A tryptophan on a helix of bacterial phosphoglycerate mutase stood out in this binding site, with side chains from two helices of a 64-residue minibinder gathered around it. Nearby lay a hydrophobic pocket and a cluster of arginines.

The target sequence: MTRTRKLTIYLMRHGHCEGGEMLRGKTDVPLSIVGEEQMWDAWRIISDDIDGARLSILSSPLRRCCDFADALVDDMPEFFERSLQVSPWLSELDFGDWDGVPFAELEACHSDELIAFWQDPLDITPPHGEPVREFHQRVVTGWKELQQQLLKADKDYAMLVTHGGVIRSLMSDVICPGELPAAGLFNAFDLPYGSVVKISLFASEVDGEWQCSGRLHWNF

The starting binder: MDDDDDEVERSFRRLLRIFEKAMSKSPSSDDLENFLFFLGWADSPDLYRRALAYADDEAARRRR

Every structure and binding effect described here was predicted by computer, not measured. Each mutant carried substitutions in the binder and was compared with the incumbent, the best design up to that point.

## S11Y and A22V

Both substitutions enlarged residues in helix 1, where S11 lay against the target's E21 and F103, and A22 against its I115. The pair was expected to hurt binding badly. No reliable bound arrangement emerged, so crowding at either position was only a possible explanation.

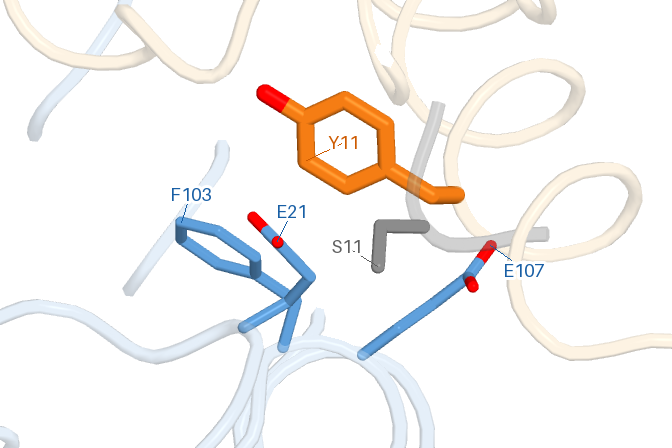
S11Y, with the old side chain in gray, the new one in orange, and target residues E21, F103 and E107 in blue. In every panel, a dashed line is a polar contact in that particular model; some don't hold up in repeat predictions, and the text doesn't count them.

## K25R and A42S

K25, in helix 1, had no lasting contact with the target, while A42, in helix 2, grazed the target's R13, M22, L23 and F103. A large loss of binding was expected from this mutant. It could not be placed with confidence, and the sparse original contacts did not explain why.

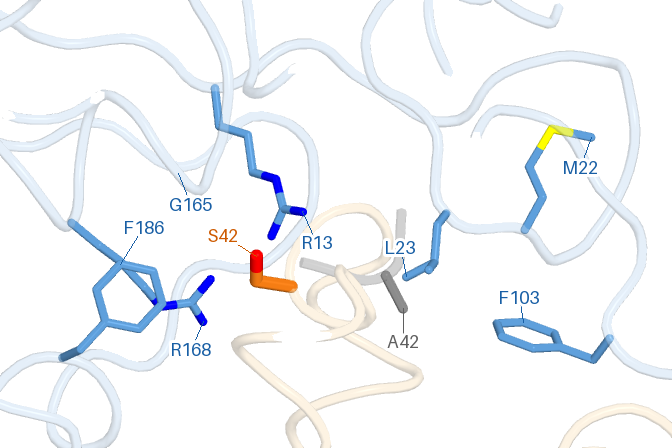
A42S laid onto the earlier design's pose, near target residues R13, M22, L23 and F103.

## N34I and D43Y

In helix 2, N34 hydrogen-bonded to the backbone of the target's W118. In the following loop, D43 formed salt bridges with the target's R13, R24 and R64. Replacing both was expected to hurt severely, and the binder's position became uncertain. Isoleucine has no side-chain hydrogen bond to offer and tyrosine lacks aspartate's charge, so either could have been responsible.

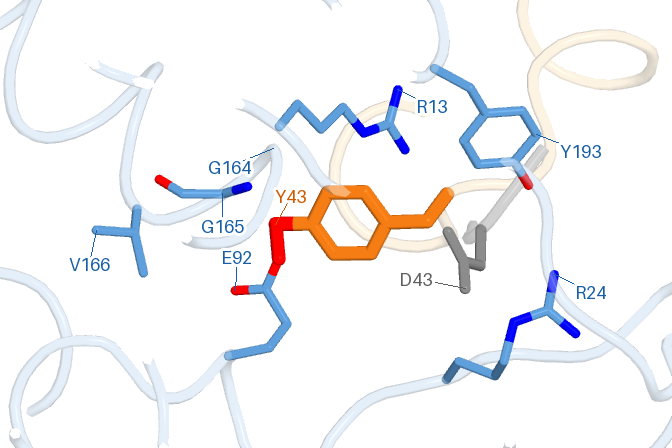
D43Y among target residues R13, R24, E92 and Y193.

## L15A and Y48N

L15, in helix 1, rested on the target's F103, and Y48, in helix 3, hydrogen-bonded to the backbone of its N187. Shortening both was expected to do serious harm. There was no dependable complex to inspect, though the smaller side chains may have fallen short of their partners or loosened the binder's own fold.

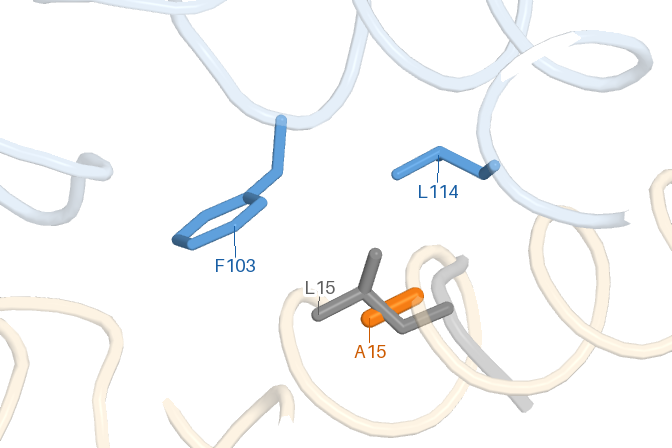
L15A laid onto the earlier design's pose, beside target residues F103 and L114.

## G40A

G40, in helix 2, made a backbone hydrogen bond to the target's R168. Alanine here was expected to help binding, and this mutant became the incumbent.

The hydrogen bond survived, and A40 also nestled against the target's R168 and F186, although the binder's D43 lost its salt bridge to the target's R64. The added methyl group probably filled a small gap. Alanine also favors a helix more than glycine does, which may have steadied this segment.

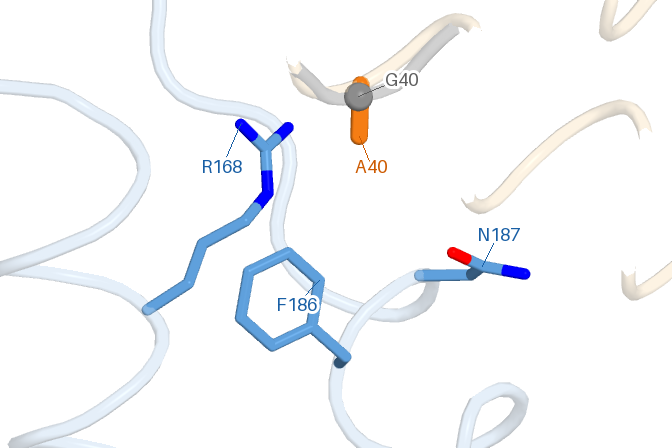
G40A with target residues R168, F186 and N187.

## R17M

R17, in helix 1, formed a salt bridge with the target's E107. The switch to methionine was expected to hurt. M17 only brushed the glutamate, suggesting that a long, uncharged side chain was a poor stand-in for a positive one.

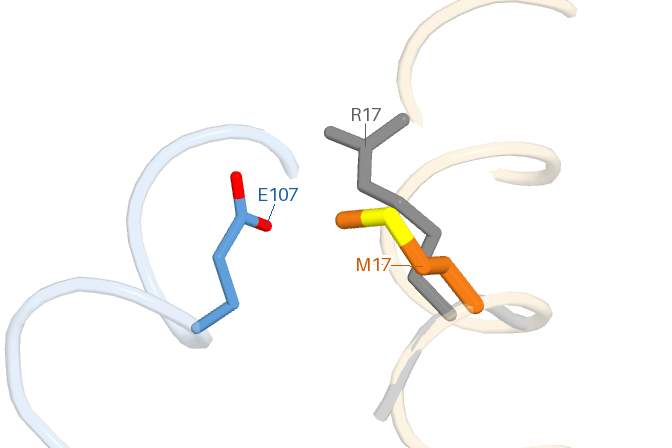
R17M opposite the target's E107.

## S11L

In the incumbent, S11 of helix 1 touched the target's F103. Leucine was expected to hurt binding. It reached the target's E21 and A104 as well as F103, but the binder's E7 and R14 lost their packing against the target's E21 and E107, respectively. The extra bulk may have disturbed its neighbors, a reminder that touching more of the target need not mean fitting better.

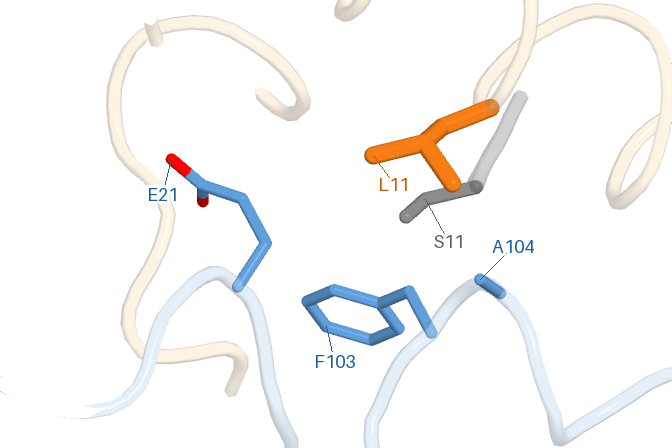
S11L with target residues E21, F103 and A104.

## F35Y and A42F

Within helix 2, F35 leaned on the target's W118, while A42 skimmed its M22, L23 and F103. Together the substitutions were expected to hurt greatly, and no trustworthy placement was found. A phenyl ring may have been too large for position 42, but both mutants altering that position carried a second substitution, so the blame remained unsettled.

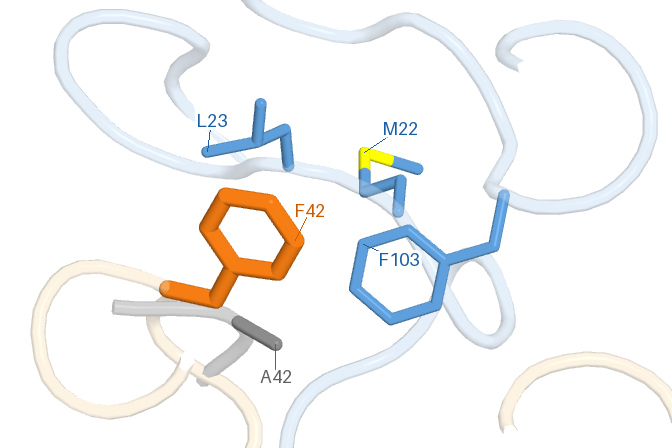
A42F beside target residues M22, L23 and F103.

## F19L and F38Y

F19, in helix 1, contacted the target's W118. F38, in helix 2, sat among the target's L23, W98, L114, F117 and W118. This combination was expected to hurt binding heavily.

L19 still met W118, and Y38 kept its predecessor's partners except W98, so the contacts hardly accounted for the size of the drop. Burying a hydroxyl in oily surroundings may have been costly, as may losing the ring at position 19.

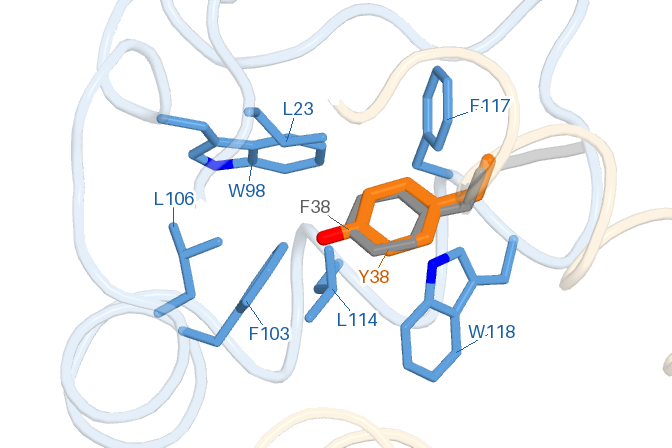
F38Y among target residues L23, W98, L114, F117 and W118.

## R17Q

This mutant put glutamine in place of R17, the helix 1 arginine paired with the target's E107. It was expected to hurt, leaving the G40A design as incumbent. Q17 made no persistent contact with the target. With both a polar and a nonpolar neutral replacement faring worse, positive charge looked like the useful feature here.

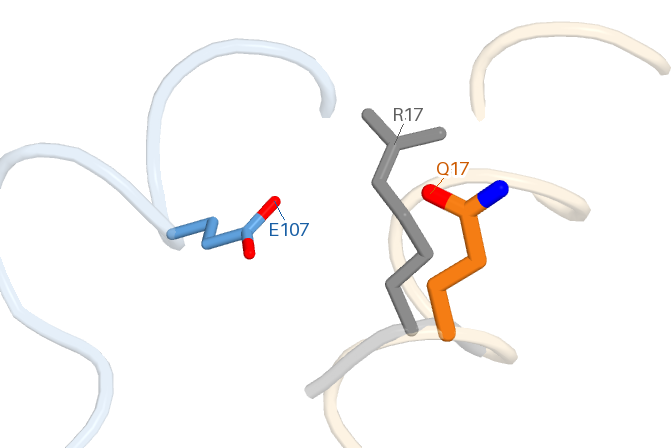
R17Q and the target's E107.

## W41M and P45A

W41, in helix 2, occupied a pocket lined by the target's E92, L93, F95, F135, G165 and F186. P45, in helix 3, lay against the target's P192 and Y193. The two substitutions were expected to help, and both were carried forward alongside G40A.

M41 retained the target's L93, F135 and F186. A45 kept proline's partners and added a backbone hydrogen bond to Y193, while the binder's D43 lost its own bond there and gained bonds to the target's H14 and R24. Flexible methionine may have fitted more easily, or the backbone NH that proline lacks may have mattered. Neither substitution was tried alone.

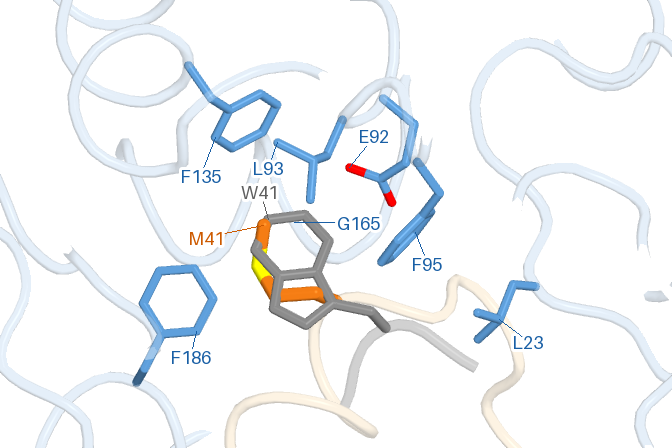
W41M with target residues E92, L93, F95, F135 and F186.

## K21R and D31L

K21, in helix 1, made only glancing contact with the target's S111 and I115, and D31, in helix 2, had no steady partner. Changing both was expected to help binding, and the mutant took over as incumbent.

R21 hydrogen-bonded to the target's S111, formed a salt bridge with its D112 and lay along its I115. L31 joined the side chains around the target's W118. Each plausibly suited its surroundings, charge meeting charge and hydrocarbon meeting an aromatic ring, but their contributions could not be separated.

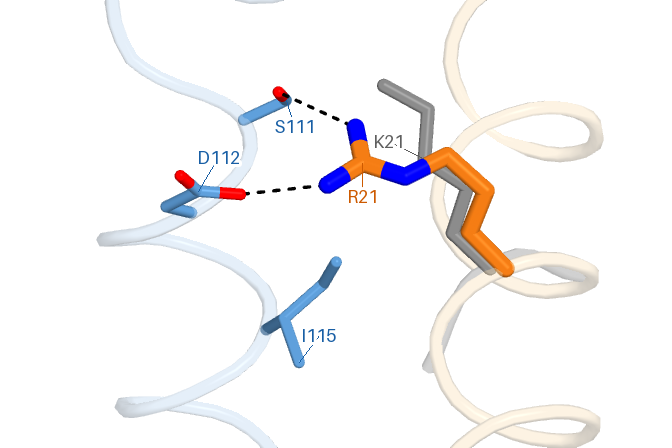
K21R with target residues S111, D112 and I115.

## D43W

By now the binder's loop residue D43 had salt bridges to the target's R13 and R64 and hydrogen bonds to its H14 and H163. Tryptophan was expected to hurt binding drastically.

W43 lost those interactions, instead making a backbone hydrogen bond to R13 and lying against the target's L23, F103 and L106. Hydrophobic contact apparently could not replace a small negative group in this basic pocket, a reading consistent with the earlier mutant containing D43Y.

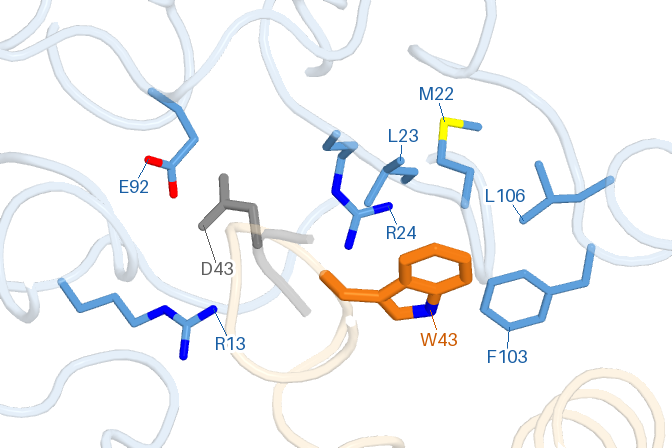
D43W with target residues R13, L23, R24, F103 and L106.

## R14S

R14, in helix 1, stretched across the target's F103, A104 and E107, forming a salt bridge with the last. Serine was expected to make little difference, and the incumbent stayed.

S14 touched A104 and hydrogen-bonded to its backbone, while the binder's A42 and S44 gained contact with the target's F103. The lost salt bridge may have been dispensable because the binder's R17 still paired with the same glutamate.

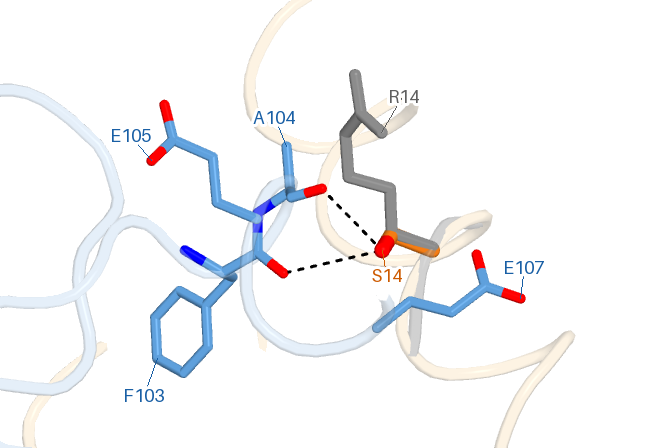
R14S near target residues F103, A104 and E107.

## R14S and I18M

Here R14, with its bridge to the target's E107, was replaced along with I18, which sat one turn further along helix 1 among the target's E107, S111, L114, I115 and W118. The pair was expected neither to help nor to hurt, and was not kept.

M18 reached the same residues as isoleucine, and S14 touched the target's F103 and hydrogen-bonded to its E107. One medium-sized hydrophobic residue seemed able to stand in for another.

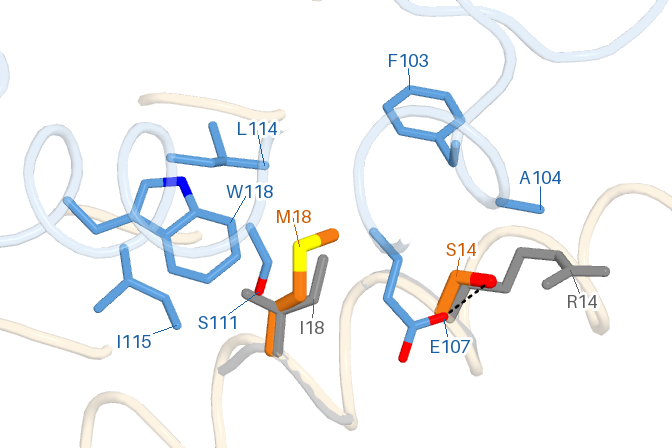
I18M and R14S with target residues F103, E107, L114, I115 and W118.

## S11A and R14S

In helix 1, S11 now hydrogen-bonded to the target's E21 and touched its F103, while R14 paired with its E107. Substituting both was expected to leave binding about the same, so the incumbent remained.

A11 kept the F103 contact without the hydrogen bond, and S14 bonded to the backbone of the target's A104. Given the earlier leucine and tyrosine mutants, small size probably mattered more at position 11 than the hydroxyl did.

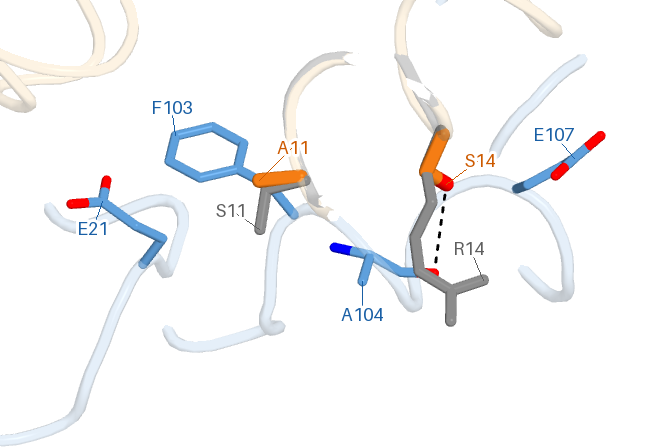
R14S and S11A with target residues E21, F103, A104 and E107.

## The resulting design

The best design carried K21R, D31L, G40A, W41M and P45A. Together they were expected to help binding greatly relative to the start, and the interface was predicted with confidence.

Its sequence: MDDDDDEVERSFRRLLRIFERAMSKSPSSDLLENFLFFLAMADSADLYRRALAYADDEAARRRR

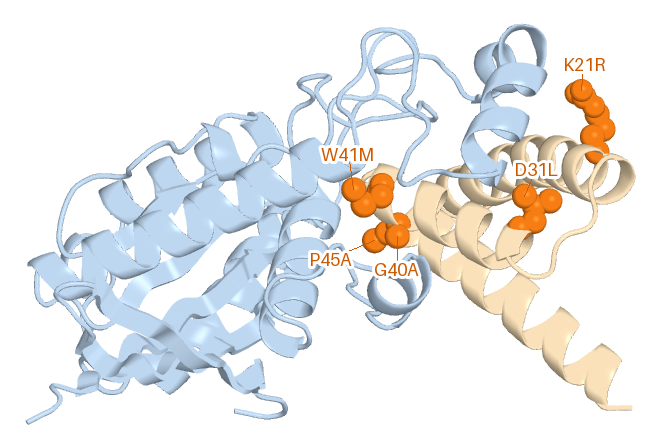
The whole final complex, with the target in pale blue, the binder in pale orange and side chains that differ from the start as orange spheres.

## What this target wanted

The predictions favored a hydrophobic binder face with well-placed charges around it. The binder's I18, F19, L31, F35 and F38 surrounded the target's W118, with N34 bonding to that tryptophan's backbone. The binder's F37 and M41 covered the oily surface around the target's F186, and its L15 and L47 met the target's F103.

Among the binder's charges, the clearest preferences were aspartate at 43, facing the target's arginines and histidines, and arginine at 17, facing its E107. Arginine at 14 could give way to serine. Position 40 favored alanine over glycine, and position 11 suited a small residue. Methionine at 41 with alanine at 45, and arginine at 21 with leucine at 31, were supported only as pairs.

The predictions argued against an aromatic residue at binder position 43, a neutral one at 17 and bulk at 11. More tentatively, since the evidence came from double mutants, they discouraged replacing A42, adding hydroxyls to F35 or F38, and shortening L15 or Y48.